The target is a bacterial C4-type zinc ribbon domain-containing protein, possibly just one domain of it.

Target sequence: MNPKIETLRSLEEFDHILRDIENEHYQVAGFKIVKPSSEFIKIAEKGRAKLTKKIDPRILAQYERIMKRYGGRVVVQVIHEFCGGCYVKLPSELAARCRTELVTCPNCGRFLYYVK

Starting binder sequence: GERERRIANLKRAIAGNRRNERRFIRLEPLVWRVGGLSPDAIDRAADESHRIFDDAIAELQRLLREAEAAQ

In silico complex, binder last:
């Protein structure tokens, strides 16, 4: 798999866990739900920052824009020449390029990858 | 009634803890590895996380059994 895609997928995993931590309710009517430690949160935030340093600023800006717009599923699989995020059929040439290049869906802007 | 509400709330709290446990177990090794923890430290952190969740869930299950047994 393209290393740039692997980095973006890891970044999305970090964003999902950090968002889940931020939005979660840690009790139900006084009954507690276990909360991640402050050390875990700090390390996750540092790890996210480390991942973003590996990413071209323009690519990172696109990722952040799509994450803000859709709340997730920013990096998606191409399925039978369809975008796995918005389900629009991709031009065959673009779908072929996803195998070797970092490309985005022309309809939704999501990052595309193939699983061989 | 109050008993039924307590039972429902306990079940929801147990489910919440199980959901968070599943989330953390899947992603915790990735977070620790990117954060620079050694494999041994990651294993110890995973064991501690399992213990914390197991203890929390067991206590809620005890309270649930008590609420269900109440007359």
């Amino acid at each position: 798999m393209n290393p740039k895609i692997e980095t973006l997928r890891s970044l999305e995993e970090f964003d999902h866990i950090l968002r889940d931590i931020e939005n979660e309710h840690y009790q139900v009517a006084g009954f507690k739900i276990v909360k991640p430690s402050s050390e875990f949160i700090k390390i996750a935030e540092k790890g996210r920052a480390k991942l973003t340093k590996k990413i071209d600023p323009r690519i990172l800006a696109q990722y952040e824009r799509i994450m803000k717009r859709y709340g997730g599923r920013v990096v998606v699989q191409v399925i039978h020449e369809f975008c796995g995020g918005c389900y629009v059929k991709l031009p065959s040439e673009l779908a072929a390029r996803c195998r070797t290049e970092l490309v985005t869906c022309p309809n939704c802007g999501r990052f595309l990858y193939y699983v061989k | 009634g109050e008993r039924e509400r307590r039972i429902a709330n306990l079940k929801r709290a147990i489910a919440g803890n199980r959901r968070n446990e599943r989330r953390f177990i899947r992603l915790e090794p990735l977070v620790w590895r990117v954060g620079g923890l050694s494999p041994d430290a990651i294993d110890r952190a995973a064991d501690e996380s399992h213990r914390i969740f197991d203890d929390a869930i067991a206590e809620l299950q005890r309270l649930l059994r008590e609420a269900e047994a109440a007359q």

The target's site combines a helical surface, including F14, I17 and F40, with a loop carrying E24, Y26, F31 and V34. The 71-residue minibinder meets it with two helices. All structures here are modeled, so every effect on binding is a prediction rather than a measurement.

## Design 1

Q: What does L to M at binder position 63, in helix 2, do?

A: It is predicted to be harmless, and the starting design remains the running best. Methionine, similarly hydrophobic, keeps leucine's contact with target F31, although binder A13 leaves target V28.

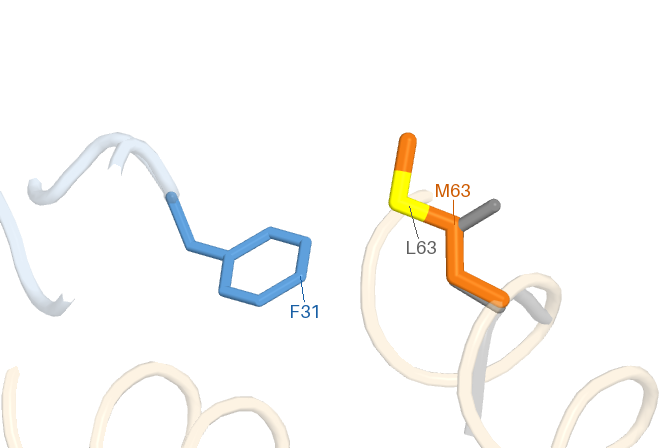
L to M at position 63 beside target F31, with the old side chain gray, the new one orange and target residues blue. Each close-up shows one of several predicted models, with close polar atoms joined by dashes; the text counts only contacts that most of the models share.

## Design 2

Q: How does A to G at position 13, in helix 1, fare?

A: Predicted affinity is lower. Alanine's methyl group touches target V28, whereas glycine makes no lasting contact, and binder R19 loses its salt bridge to target E24. Glycine may also loosen the helix.

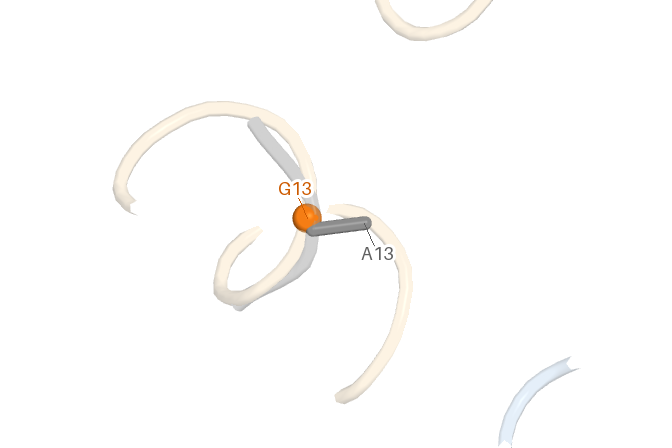
A to G at position 13, with the old binder overlaid on the new pose.

## Design 3

Q: What follows from F to Y at position 24, in helix 1?

A: Predicted affinity is about the same, so phenylalanine stays. Either ring rests against target I17, I21 and P36, and the added hydroxyl brings no evident advantage.

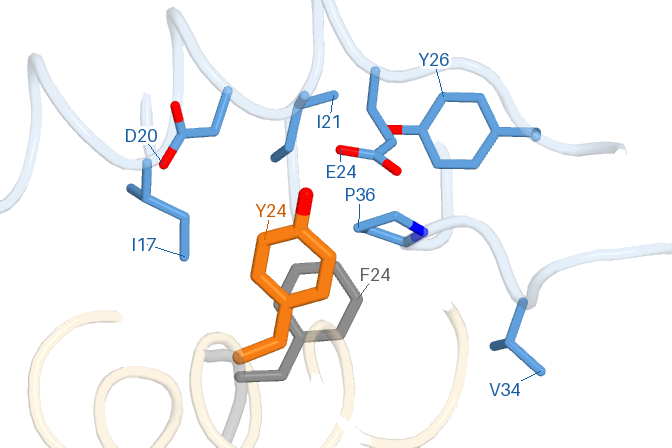
F to Y at position 24, with target residues including I17, I21 and P36.

## Design 4

Q: What about R to Y at position 12, in helix 1?

A: The substitution is predicted to be harmless but is not kept. Both side chains lie against target V28, suggesting that this contact does not need a positive charge.

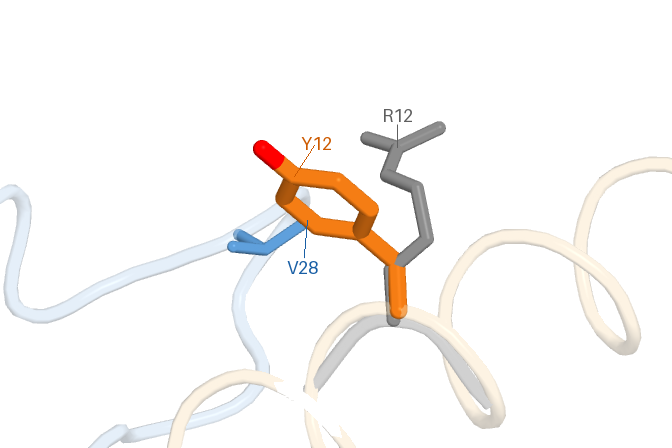
R to Y at position 12 beside target V28.

## Design 5

Q: How does L to Y at position 10, in helix 1, turn out?

A: It is predicted to be harmful. Tyrosine still meets target F31, but binder R6 loses that ring, and binder N9 and A13 lose target V28. The bulkier side chain may displace its neighbors from the loop.

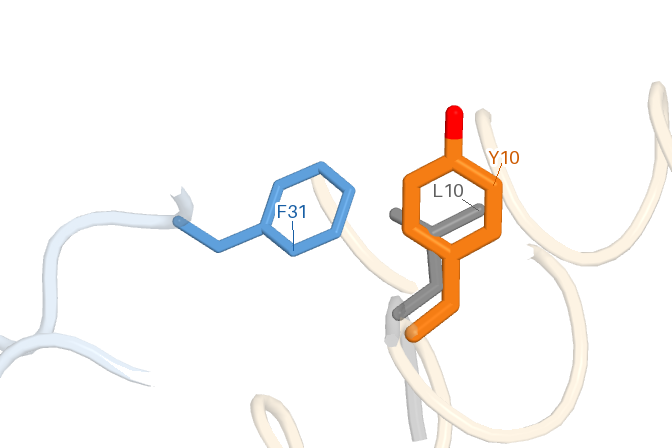
L to Y at position 10 beside target F31.

## Design 6

Q: And L to M at position 10?

A: Predicted affinity is essentially unchanged, and leucine stays. Methionine preserves the contact with target F31, which binder A13 now also reaches. A flexible chain seems easier to accommodate here than tyrosine's ring.

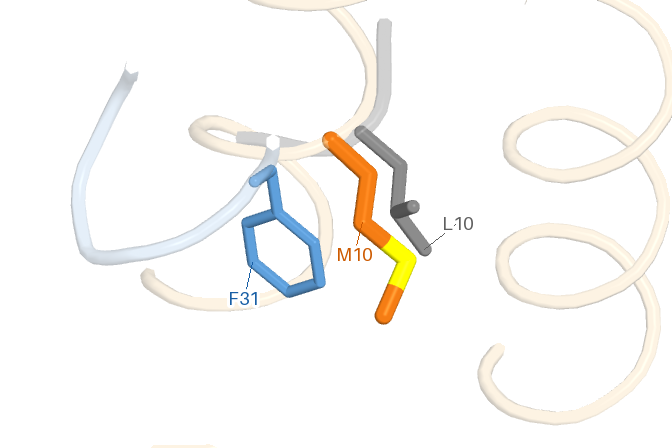
L to M at position 10 beside target F31.

## Design 7

Q: What does V to T at position 31, in helix 1, do?

A: Predicted affinity is higher, making this the running best. Valine sits against target F14, F40, I43 and A44, while the similarly sized but more polar threonine has no consistent contact. The pose shifts, bringing binder A13 to target F31 and binder F24 to target D20 and E24, while binder N9 and R12 leave target V28. The benefit may come from this repositioning.

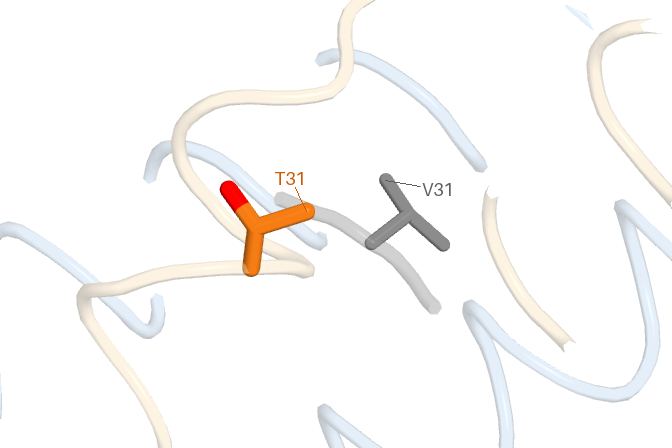
V to T at position 31, with the old binder overlaid on the new pose.

## Design 8

Q: With binder T31 in place, what comes of E to Y at position 21, in helix 1?

A: It is predicted to be helpful and joins T31 in the running best. Neither residue steadily touches the target, so the effect is probably indirect. Binder N20 gains a hydrogen bond to target Y26, binder R19 pairs with target E24, and binder R6 returns to target F31. Meanwhile, binder F24 leaves target D20, I21 and E24.

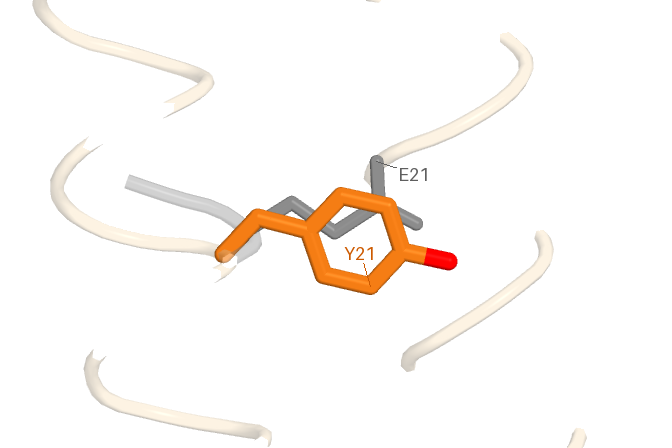
E to Y at binder position 21.

## Design 9

Q: How does A to K at position 45, in helix 2, fare?

A: Predicted affinity is much lower. In the running best, alanine nestles against target E39 and F40, and its backbone hydrogen-bonds to target S37. Lysine loses all of this, probably because its long, charged chain cannot fit so close.

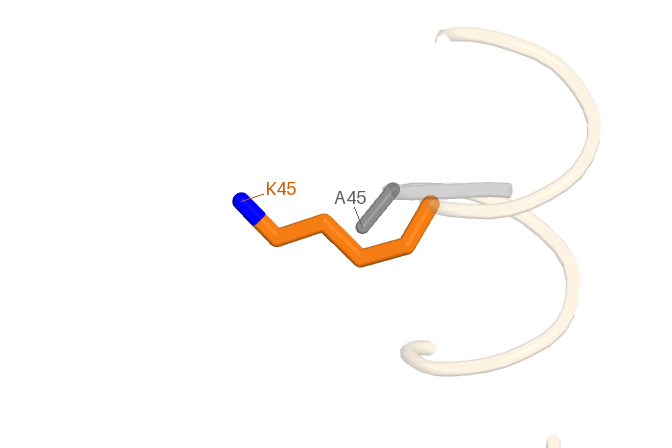
A to K at position 45, with the old binder overlaid on the new pose.

## Design 10

Q: What about I to L at position 52, in helix 2?

A: It is predicted to be harmless, leaving the running best as it is. Isoleucine touches target V34 and S37, and leucine only S37, so the exact branching seems to matter little.

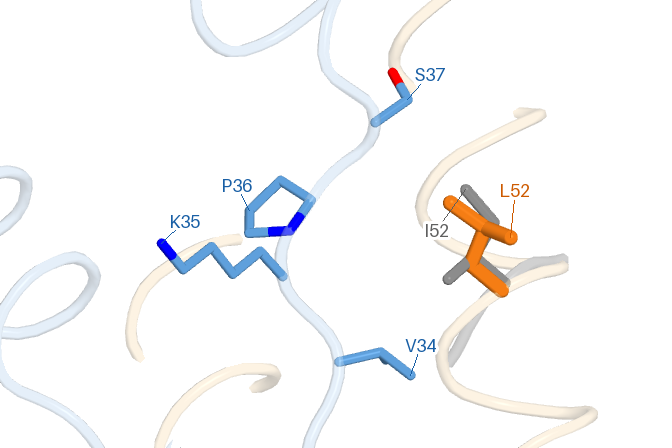
I to L at position 52 beside target V34, K35, P36 and S37.

## Design 11

Q: What follows from F to W at position 24?

A: Predicted affinity is lower. Tryptophan keeps phenylalanine's current partners, target P36 and F40, and adds target I21, but the bond from binder N20 to target Y26 disappears. Tyrosine is tolerated in the earlier pose, but a double ring may be large enough to disturb its neighbors.

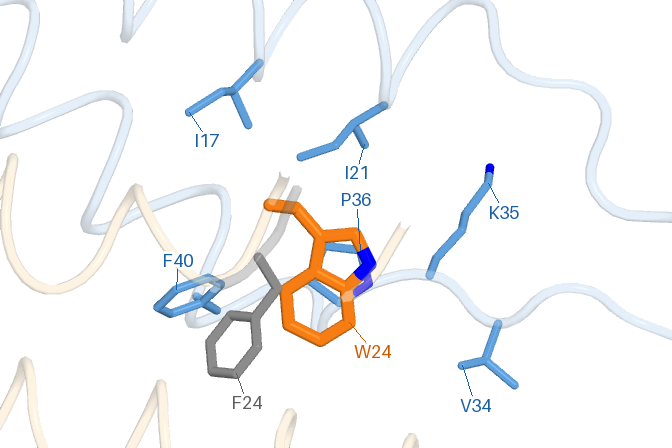
F to W at position 24, with target residues including I21, P36 and F40.

## Design 12

Q: How does R to K at position 23, in helix 1, turn out?

A: The substitution is predicted to be harmful. Lysine retains arginine's contacts with target D20 and I21 and its salt bridge to E24, even adding a hydrogen bond to the D20 backbone. These contacts do not explain the result. The cost may lie elsewhere, as binder R6 loses target F31 and binder N20 loses target Y26.

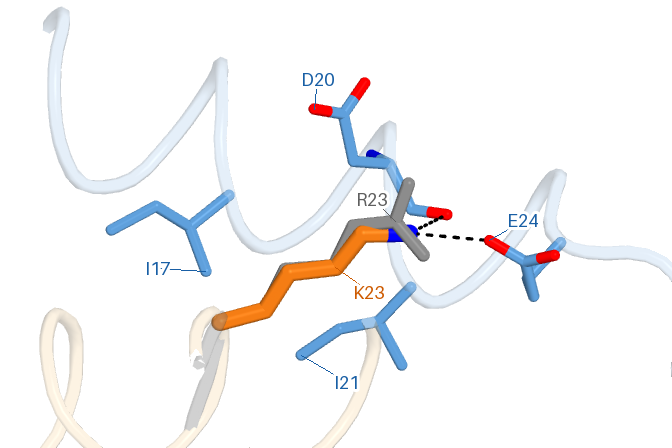
R to K at position 23 beside target I17, D20, I21 and E24.

## Design 13

Q: What does L to F at position 27, in helix 1, do?

A: Predicted affinity is far lower. Leucine fits among target F14, I17, F40 and A44, whereas the variant cannot be placed reliably. The rigid ring plausibly overfills this hydrophobic space.

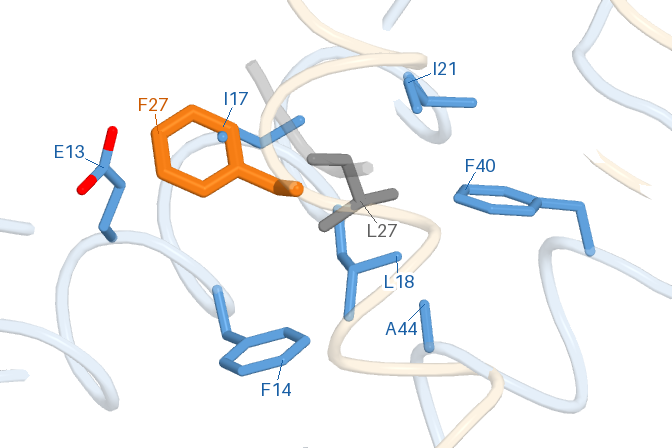
L to F at position 27, overlaid on the earlier pose, with target residues including F14, I17, F40 and A44.

## Design 14

Q: What comes of T to I at position 31?

A: It is predicted to be very harmful. In the running best, threonine touches target I43 and A44. Isoleucine adds target F14 and F40, but the hydrogen bonds from binder N20 to target Y26 and binder A45 to target S37 vanish. Like valine, it may favor local hydrophobic packing at the expense of the overall fit.

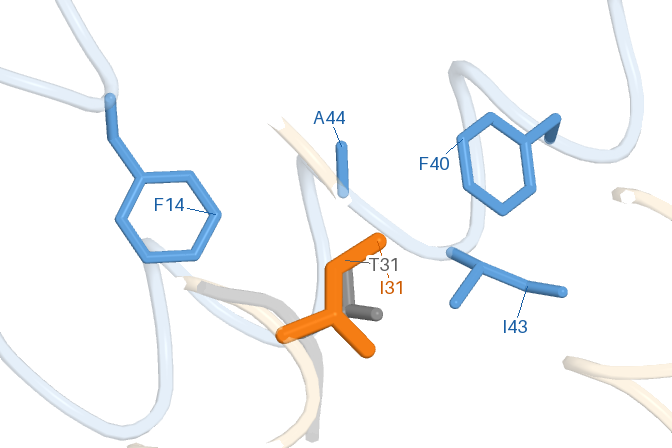
T to I at position 31 beside target F14, F40, I43 and A44.

## Design 15

Q: How does G to Q at position 36, in the binder's loop, fare?

A: Predicted affinity hardly changes, and glycine stays. Both residues merely graze target K50. Binder N20 trades its bond to target Y26 for contact with target E24, so losing that bond is not always costly.

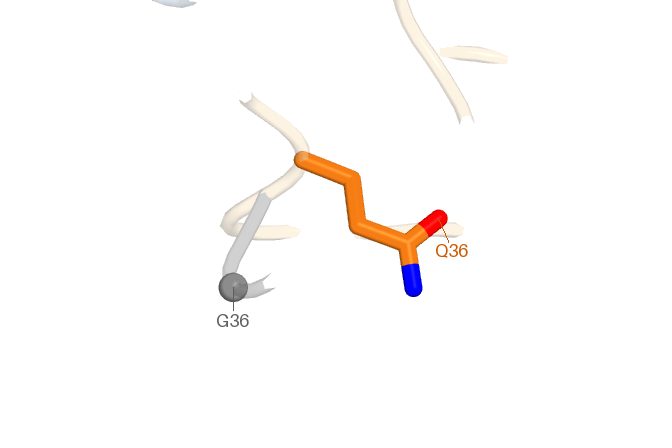
G to Q at position 36, with the old binder overlaid on the new pose.

## Design 16

Q: What about L to P at position 30, in helix 1?

A: This is predicted to be severely harmful. Leucine leans on target E13 and F14, while the proline variant yields no dependable binding arrangement. Proline lacks the backbone NH used in helical hydrogen bonding and probably distorts the helix.

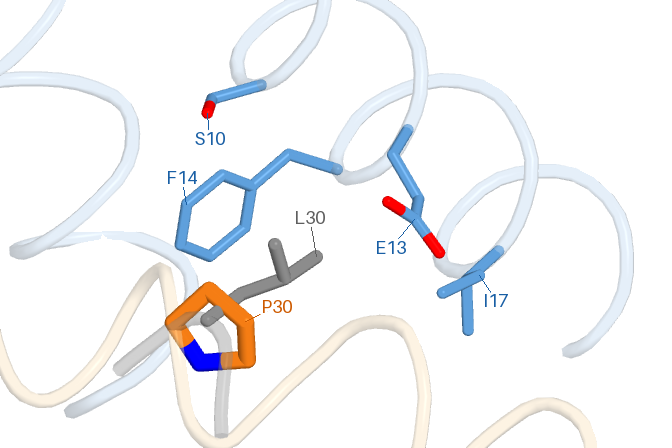
L to P at position 30, overlaid on the earlier pose, beside target S10, E13, F14 and I17.

## Design 17

Q: What follows from N to I at position 20, in helix 1?

A: Predicted affinity is lower. Asparagine hydrogen-bonds to target Y26 and the backbone of target V34. Isoleucine's side chain can do neither and instead lies against target E24, which loses its salt bridge to binder R23. This spot appears to suit a polar group.

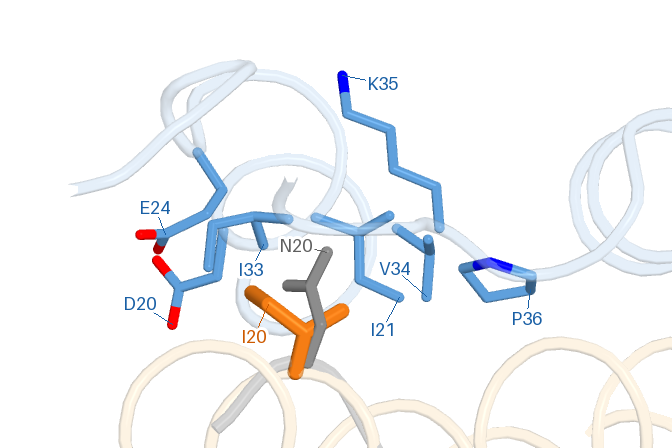
N to I at position 20, with target residues including E24 and V34.

## Design 18

Q: What does A to Y at position 13 do?

A: It is predicted to be harmful. Alanine now only brushes the target loop, whereas tyrosine hydrogen-bonds to the backbone of target Y26, Q27 and V28 and presses against target Y26, F31, K32 and I33. However, binder N20, V34 and L37 lose target Y26, K50 and K46, respectively. The added bulk may unsettle the wider interface.

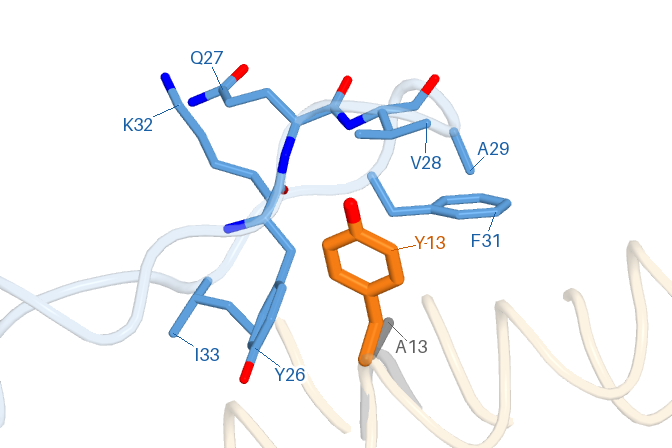
A to Y at position 13, with target residues including Y26, V28, F31 and I33.

## What this target wants

The best design is design 8, combining V to T at position 31 with E to Y at position 21. Its predicted affinity is much higher than the starting binder's, and its interface is modeled with confidence.

Final sequence: GERERRIANLKRAIAGNRRNYRRFIRLEPLTWRVGGLSPDAIDRAADESHRIFDDAIAELQRLLREAEAAQ

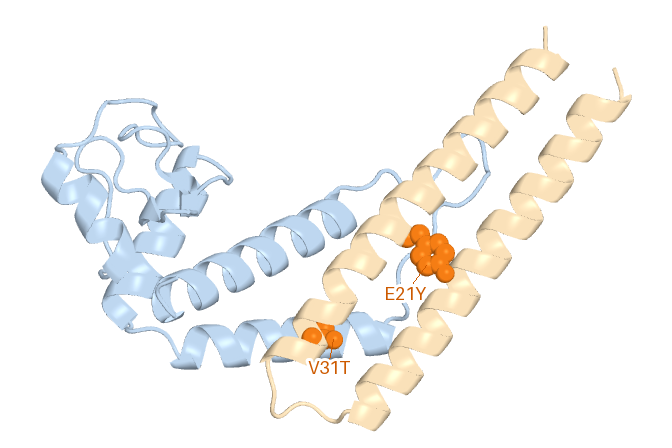
The final complex, with the target pale blue, the binder pale orange and the substituted side chains as orange spheres.

Against the target's helices, the predictions favor leucine at binder positions 27 and 30, threonine at 31 and a small residue at 45. They also favor tyrosine at 21, apparently for indirect reasons.

Along the target's loop, the favored design uses binder N17 and N20 for hydrogen bonds and binder R19 and R23 for salt bridges to target E24. Binder L10 and L60 cover target F31, while binder F24 and F53 meet target P36. Binder positions 12, 36, 52 and 63 tolerate the substitutions tried.

The predictions argue most strongly against phenylalanine at binder position 27, proline at 30, isoleucine at 31 and lysine at 45. They also disfavor tyrosine at 10, glycine or tyrosine at 13, isoleucine at 20, lysine at 23 and tryptophan at 24. Overall, they favor side chains that preserve the fit of the whole interface over those that simply add local contacts.